# Shaping a minibinder against a Pseudomonas nuclease domain

An aspartate on one of the target's helices stands out at this site, because the starting binder places both a positive and a negative side chain beside it. The target is a Phage-Barnase-EndoU-ColicinE5/D-RelE like nuclease 2 domain-containing protein from Pseudomonas, and the sequence may cover just one domain.

Target: MSTDTLLPKISEVKGQPTWVDSNLPDLRTLARELRTHALEEVTAASSHEDAIEVTAQHLGFIDSAILSITVITPMGDVTILRSSIYHIVEKRLDARERYVRLALDTLTGPLEVWKVAFTDGTDRLAFIGAYESKRQMLVSVVFIEGQMLWNFMHTDAKSLNKHRHGELLYKRYTLFSEQRKRATCESSPQI

Starting 63-residue minibinder: QTLEDIANFDRLIRLYYSIFDNPGSEEAKDQFFDAFMSMSPELRERVMAAYPLLKDEIFKRLQ

Predicted starting complex, target first:
């Protein structure tokens, strides 16, 4: 019996529209009021097994019979499987359990959500978390054979900008240009 | 409705983590419970069905 082999890295389709093309703000200089305050980091676990347990605890897997939880997001309900935690926290040098609260917060209250096309014909959702710290969050969601998979990583604003491409599905904020259009229309006599 | 529900759910989770970070704070628990009770009945049912972590804390206050 072979273990599951990692698929070759799947590339993003080149040339997808970016945040620059849509005149969205640069995350490096994002207005403070658009940022979310950061949540406390979870203490890094000393082993993969402990990392699984602490991650499960903070996601709400409060007893062993709970195999999935449902998170309400701007893109609809997202189901997180307990079994997905194994792979998320597998790399001990990354100690990703430290950021589980930020990952959950980014799913529920993202700044933006992008649909990114990949060369194998799949789409992935990129949830963008912008915070009042140097730590920013990317949560990636993909559906494979009806199963939802997710992963997350902390990053900086410069690197996070590179993930803001594809089809913009959601933004939490209104652009100044959008506000001005409403303001200039208010004096029109109507109906 | 959906946008308001999303914002309310996100706020509830953040209030729960405030309890986590401040064990023994009755103010944090009161803020969490008030936020839950201010939700629409439909959203409250979704929270109770979907998220066991929040459900456990809510049950502590309903006694």
């Amino acid at each position: 019996m072979s273990t599951d082999t990692l698929l070759p890295k799947i590339s993003e389709v080149k040339g997808q529209p970016t945040w620059v093309d849509s005149n969205l703000p640069d995350l490096r200089t994002l207005a403070r009021e658009l940022r979310t305050h950061a949540l406390e980091e979870v203490t890094a676990a000393s082993s993969h097994e402990d990392a699984i347990e602490v991650t499960a605890q903070h996601l709400g897997f409060i007893d062993s019979a709970i195999l999935s939880i449902t998170v309400i997001t701007p893109m609809g309900d997202v189901t997180i499987l307990r079994s997905s935690i194994y792979h998320i926290v597998e790399k001990r040098l990354d100690a990703r359990e430290r950021y589980v609260r930020l990952a959950l917060d980014t799913l529920t209250g993202p700044l933006e959500v992008w649909k990114v096309a990949f060369t194998d014909g799949t789409d992935r959702l990129a949830f963008i978390g912008a915070y009042e710290s140097k730590r920013q969050m990317l949560v990636s969601v993909v559906f494979i054979e009806g199963q939802m998979l997710w992963n997350f990583m902390h990053t900086d604003a410069k690197s996070l900008n590179k993930h803001r491409h594809g089809e913009l599905l959601y933004k939490r904020y209104t652009l100044f240009s959008e506000q001005r259009k409403r303001a200039t229309c208010e004096s029109s006599p109507q109906i | 409705q959906t946008l308001e529900d999303i914002a309310n759910f996100d706020r509830l989770i953040r209030l729960y983590y405030s309890i986590f970070d401040n064990p023994g704070s009755e103010e944090a628990k009161d803020q969490f419970f008030d936020a839950f009770m201010s939700m629409s009945p439909e959203l409250r049912e979704r929270v109770m069905a979907a998220y066991p972590l929040l459900k456990d804390e809510i049950f502590k206050r309903l006694q």

That aspartate is D105. The binder's first helix runs past it and the nearby target residues R101, L104 and T108. Its third helix meets the strands carrying target I72 and D77, and its fourth lies against the loop around target G60 and I62.

All structures and binding effects described here come from computation, and none is an experimental measurement. Each variant is compared with the template, meaning the best design up to that point.

## 1. Y17A+D21S

With Y17A+D21S, the modelled interaction gets much weaker. In the template's first helix, Y17 rests against target L39, R101 and L104 and hydrogen-bonds to the backbone of target H58, while D21 forms a salt bridge with target R101. The variant cannot be placed reliably. Losing the ring and the charge is a likely cause, though their shares cannot be separated.

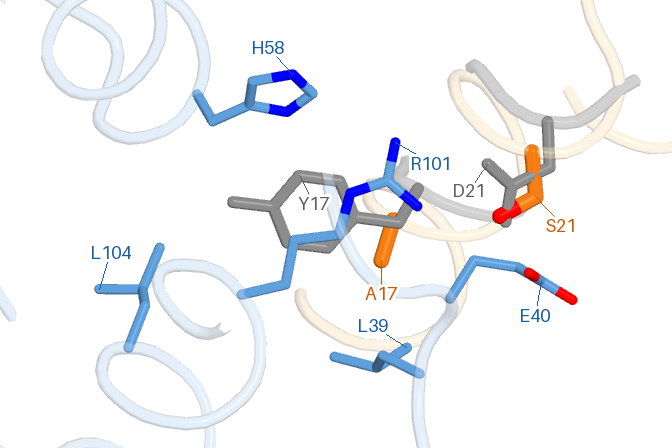
Y17A+D21S laid onto the template's pose, with old side chains in gray, new ones in orange, and target L39, E40, H58, R101 and L104 in blue. The close-ups each come from a single predicted structure, whose polar contacts are dashed; the text counts only contacts that most of the models share.

## 2. L53A

L53A makes the modelled interaction much stronger and becomes part of the template. This fourth-helix position touches target G60 both before and after, so the contacts alone do not explain the gain. Since glycine has no side chain, the binder is meeting target backbone here, and a methyl group may fit more comfortably than leucine.

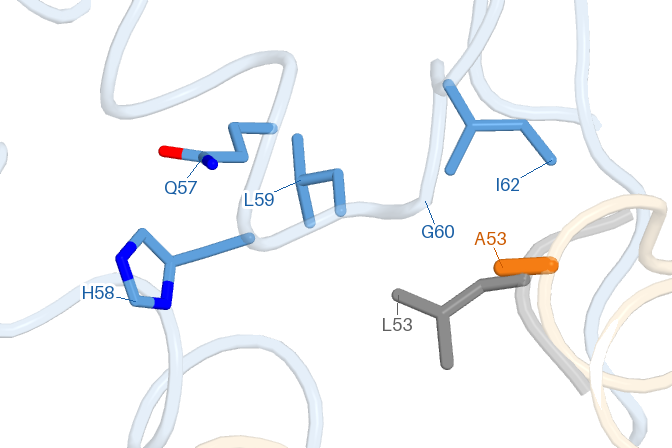
L53A beside target Q57, H58, L59, G60 and I62.

## 3. F20Q+Y51W

The modelled interaction is far weaker with F20Q+Y51W, and the template stays. Binder F20, in the first helix, lies against target Q57 and H58. Binder Y51, in a loop, touches target L59, I69 and V71 and hydrogen-bonds to the L59 backbone. No dependable bound structure emerges for the variant. Glutamine gives up an aromatic face and tryptophan adds bulk while removing the hydroxyl, so either could be responsible.

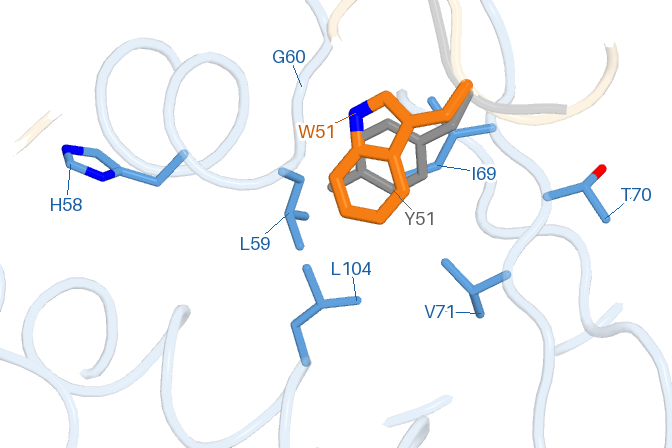
Y51W overlaid on the template's pose, near target L59, G60, I69 and V71.

## 4. Y17E+F20Q

Y17E+F20Q weakens the modelled interaction sharply and is set aside. The two binder rings normally cover target L39, Q57, H58 and R101, and without them the binding position is uncertain. Glutamate could in principle pair with target R101, but flexible polar side chains appear to be poor substitutes for this aromatic pair.

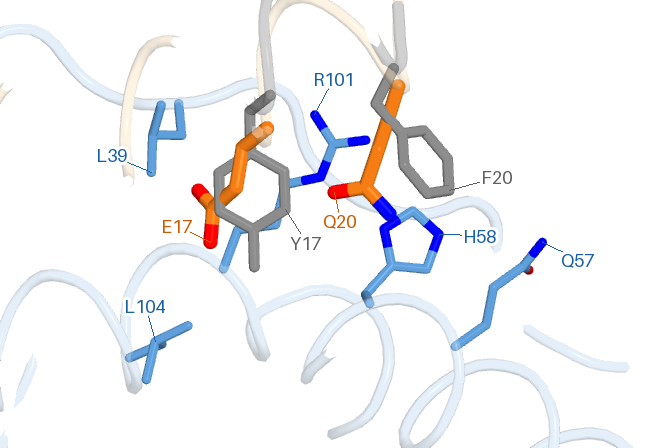
Y17E+F20Q laid onto the template's pose, with target L39, Q57, H58, R101 and L104.

## 5. Q1K+Y17F

Q1K+Y17F gives a weaker modelled interaction, so neither replacement is kept. The binder's first residue has no lasting target contact in either form. Binder F17 still touches target L39 and R101 and also reaches L104, but it lacks tyrosine's hydrogen bond to the target H58 backbone. That missing bond is the likelier explanation, although an effect of Q1K cannot be excluded.

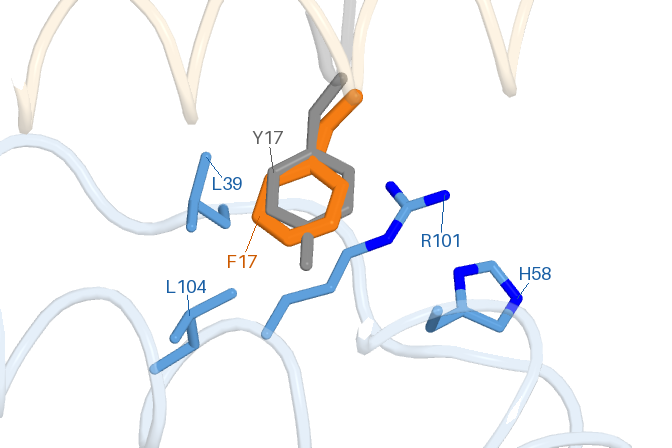
Y17F among target L39, H58, R101 and L104.

## 6. F9I

With F9I, the modelled interaction gets stronger, and the replacement is carried forward. In the first helix, phenylalanine touches target V71, I72 and T108, whereas isoleucine touches only I72.

The surroundings shift too. Binder A50 and Y51 now meet target I72, and Y51 moves its hydrogen bond from the backbone of target L59 to that of I72. Binder D10 loses its hydrogen bond to target T108, and binder I13 leaves target L104. The smaller side chain may let the binder settle around I72, outweighing those losses.

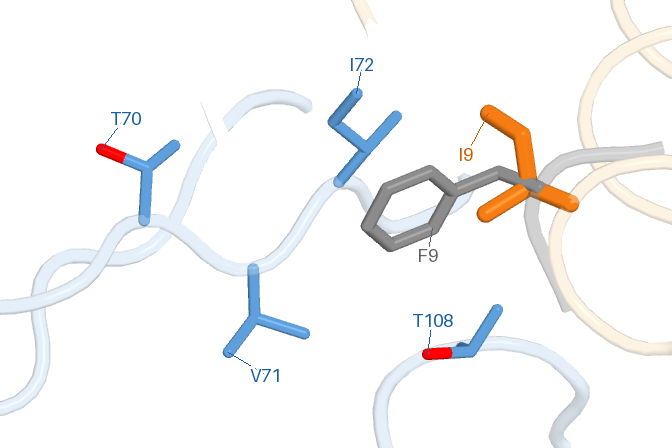
F9I next to target T70, V71, I72 and T108.

## 7. R14D

R14D leaves the modelled interaction much weaker, and the template keeps its arginine. From the first helix, R14 forms a salt bridge with target D105, leans on target L39 and hydrogen-bonds to the target H37 backbone. The variant has no trustworthy placement. Aspartate is probably too short for these contacts, and it brings a negative charge toward D105.

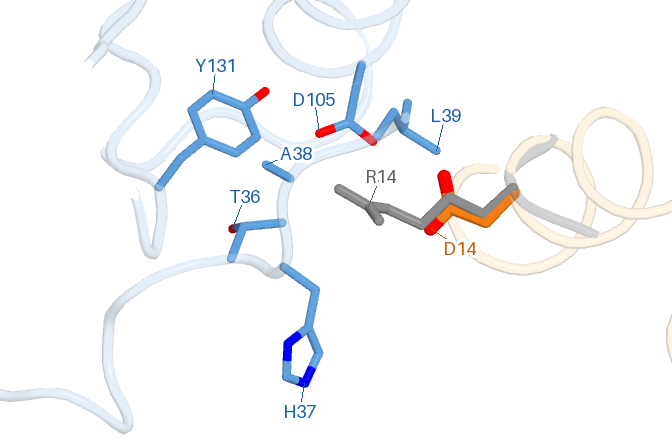
R14D superimposed on the template's pose, near target H37, L39 and D105.

## 8. R14E+F20I

The modelled interaction weakens greatly with R14E+F20I, which is not retained. Binder E14 still reaches target L39, but the salt bridge with target D105 becomes an encounter between like charges. Binder I20 only grazes target H58 and R101, where phenylalanine sat against Q57 and H58. Repulsion and poorer packing plausibly both contribute.

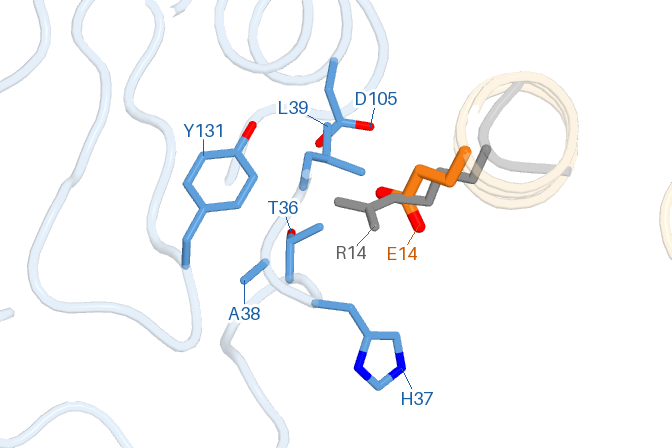
R14E with target T36, H37, A38, L39, D105 and Y131.

## 9. R46G+A50L

R46G+A50L produces a far weaker modelled interaction and is dropped. In the template's third helix, R46 lies across target I72 and pairs with target D77, while A50 sits against target T70 and I72. The prediction does not settle on a complex for the variant. Glycine removes the salt bridge and may loosen the helix, and leucine may crowd the target strand.

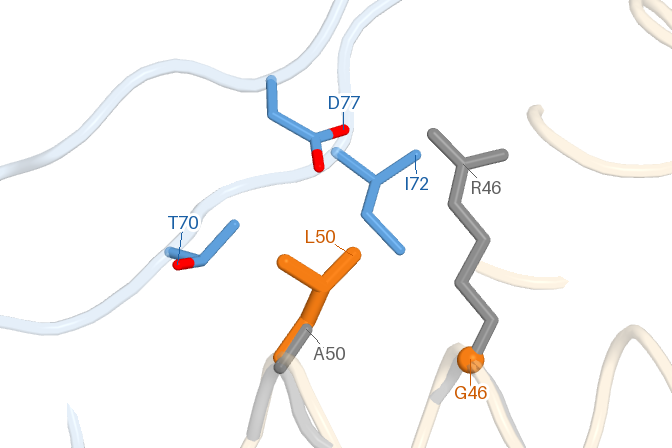
R46G+A50L laid onto the template's pose, facing target T70, I72 and D77.

## 10. S18A

S18A leaves the modelled interaction essentially unchanged, and the template keeps serine. Neither side chain at this first-helix position makes a consistent contact with the target. Alanine generally suits a helix, but that brings no evident benefit here.

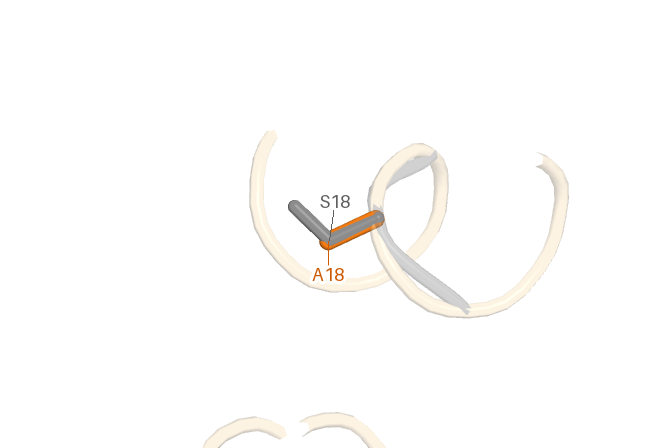
S18A on the binder, with no target residue close enough to be drawn.

## 11. I9P+A50I

With I9P+A50I, the modelled interaction becomes much weaker, so the template stands. Binder P9 touches target I72 and T108, and I50 keeps alanine's partners, target T70 and I72. Binder D10, R14 and Y17 gain packing against target G109, D105 and H58, respectively. However, binder I6 loses target T73 and P74, and binder A53 loses target G60. Proline may distort the first helix, or the bulkier I50 may tilt the binder.

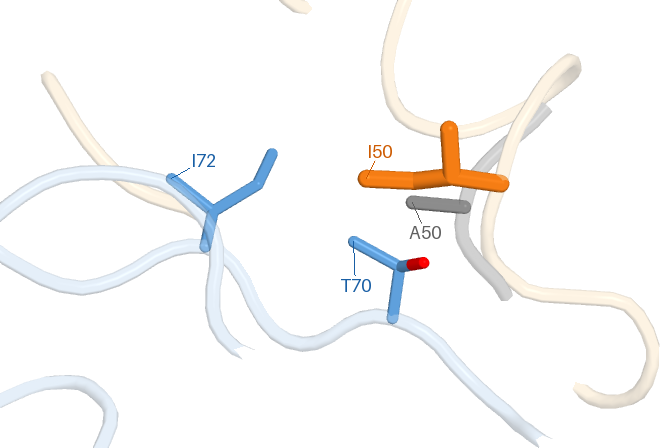
A50I against target T70 and I72.

## 12. P52F

P52F makes the modelled interaction far weaker and is discarded. At the start of the binder's fourth helix, proline nestles against target I62 and I66. With phenylalanine, no convincing bound arrangement appears. Those partners are hydrophobic, but the large ring may not fit, or the binder may depend on proline's rigid backbone at this turn.

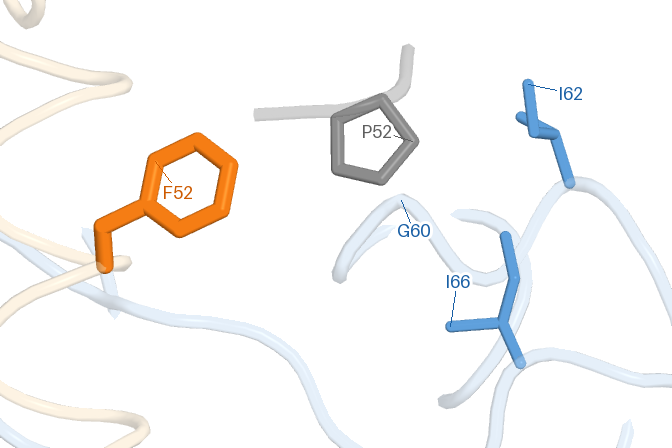
P52F overlaid on the template's pose, beside target G60, I62 and I66.

## 13. I9Y+Y51S

The modelled interaction holds about level with I9Y+Y51S, and the template is unchanged. Serine at binder position 51 gives up the packing on target V71 and I72 and the hydrogen bond to the I72 backbone, and binder A50 also loses I72.

Meanwhile, binder Y9 keeps target I72 and adds T108, binder D10 regains its hydrogen bond to T108, and binder I13 and Y17 reach target L104. Gains along the first helix may offset losses around the loop.

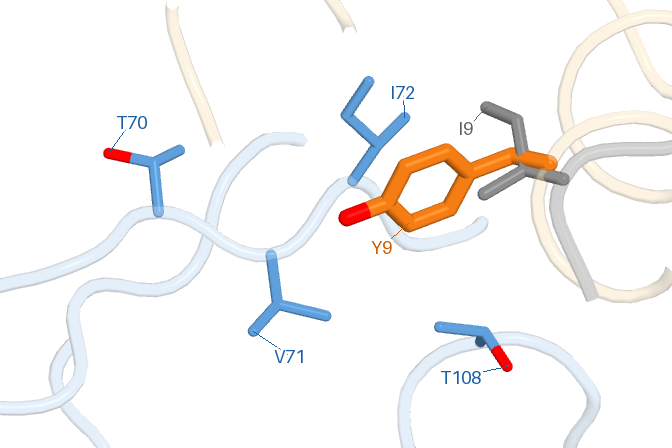
I9Y near target T70, V71, I72 and T108.

## 14. A50K

A50K greatly weakens the modelled interaction, so alanine stays. Its methyl group sits against target T70 and I72, whereas the lysine variant cannot be positioned with confidence. A long, charged side chain probably has too little room against this strand. The leucine and isoleucine variants fit a size limit too, although each carries a second replacement.

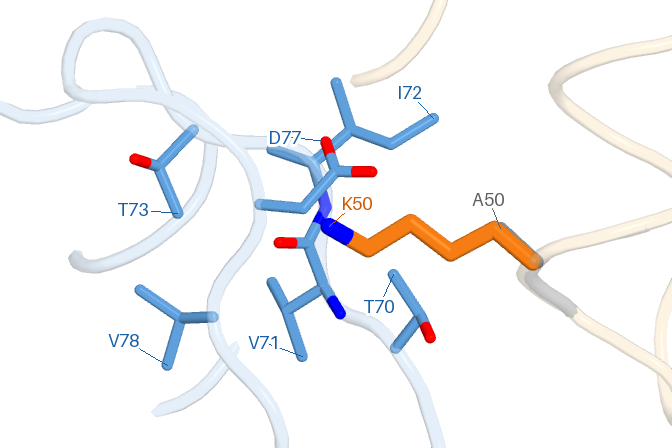
A50K laid onto the template's pose, with target T70, I72 and D77 nearby.

## 15. R46M

The modelled interaction gets much weaker with R46M, and it is not adopted. Binder R46 provides both packing on target I72 and a salt bridge with target D77. Methionine could plausibly supply the packing, yet the variant finds no reliable binding position. This suggests that the charge pairing is an important part of arginine's role.

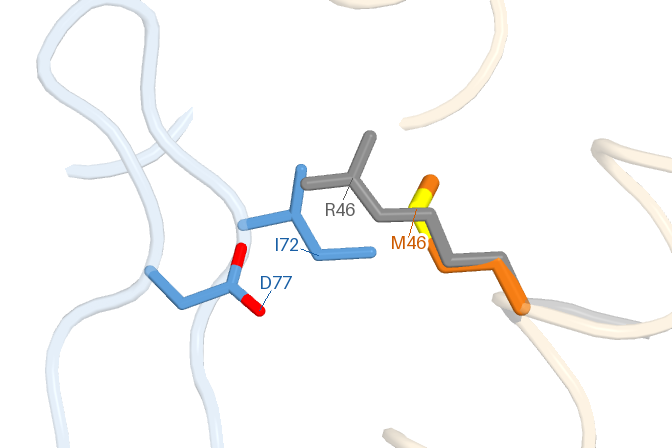
R46M superimposed on the template's pose, opposite target I72 and D77.

## 16. D10L+D56E

D10L+D56E strengthens the modelled interaction, and both replacements enter the template. In the first helix, D10 touches target T108 but holds a negative charge close to target D105. Leucine removes that charge and rests against both residues. In the fourth helix, E56 touches target I62 just as aspartate does. Relief of repulsion is the more obvious explanation, but neither replacement is tested alone.

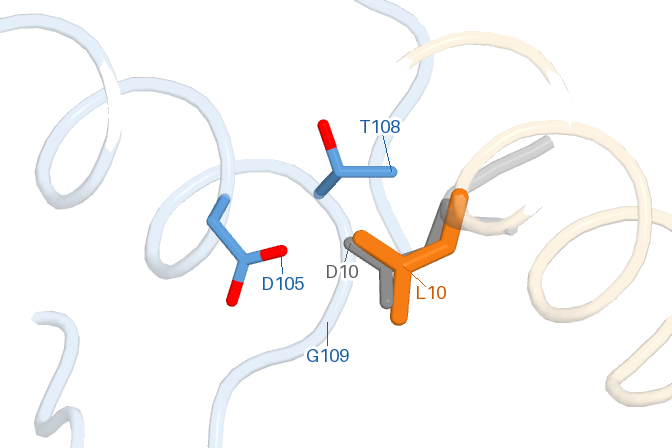
D10L beside target D105, T108 and G109.

## 17. Y51H

Y51H yields a weaker modelled interaction, and tyrosine remains. Binder Y51 lies against target V71 and I72 and hydrogen-bonds to the I72 backbone, while histidine merely brushes target T70 and V71. Binder A50 gains a backbone hydrogen bond with target T70, and binder P52 picks up target I69, but these apparently do not make up for the shorter, more polar ring.

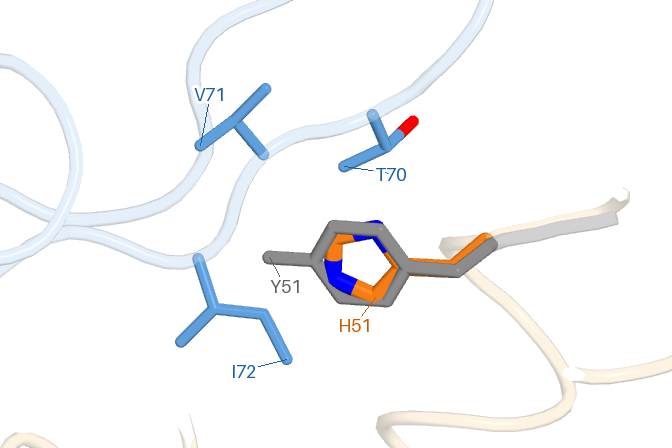
Y51H alongside target T70, V71 and I72.

## The best design and what the target wants

The best design is variant 16, which carries F9I+D10L+L53A+D56E relative to the start. Its modelled interaction is much stronger than the starting binder's, and its interface is predicted with confidence.

Best design: QTLEDIANILRLIRLYYSIFDNPGSEEAKDQFFDAFMSMSPELRERVMAAYPALKEEIFKRLQ

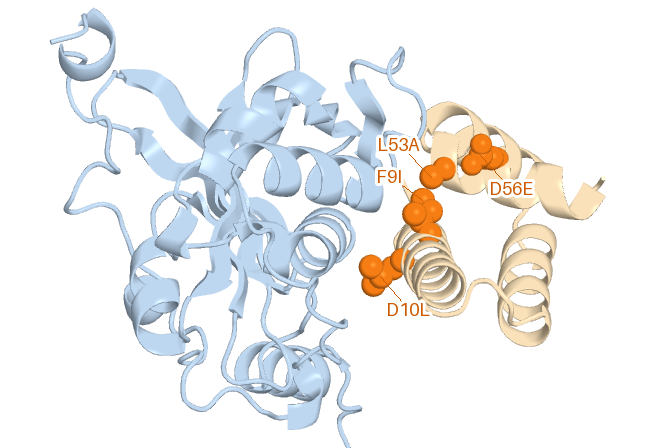
The whole complex, with the target in pale blue, the binder in pale orange and the side chains of F9I+D10L+L53A+D56E as orange spheres.

The predictions favor arginine at binder positions 14 and 46, opposite target D105 and D77. They also favor keeping the first-helix group of Y17, F20 and D21, which supplies aromatic packing, a hydrogen bond to the target H58 backbone and a salt bridge with target R101. The evidence for that group comes only from paired replacements.

Along the target's strand and adjoining loop, the predictions favor compact side chains, with alanine at binder positions 50 and 53 and proline at 52. Binder I9 and Y51 work well together around target I72, although Y9 with S51 does about as well. Leucine at binder position 10, facing target D105, is favored in combination with glutamate at 56.

The changes to avoid, by these predictions, are negative charge near target D105, loss of the positive charge facing target D77, removal of the rings at binder positions 17 and 20, and added bulk at 50, 52 or 53. Proline within the first helix is probably also best avoided.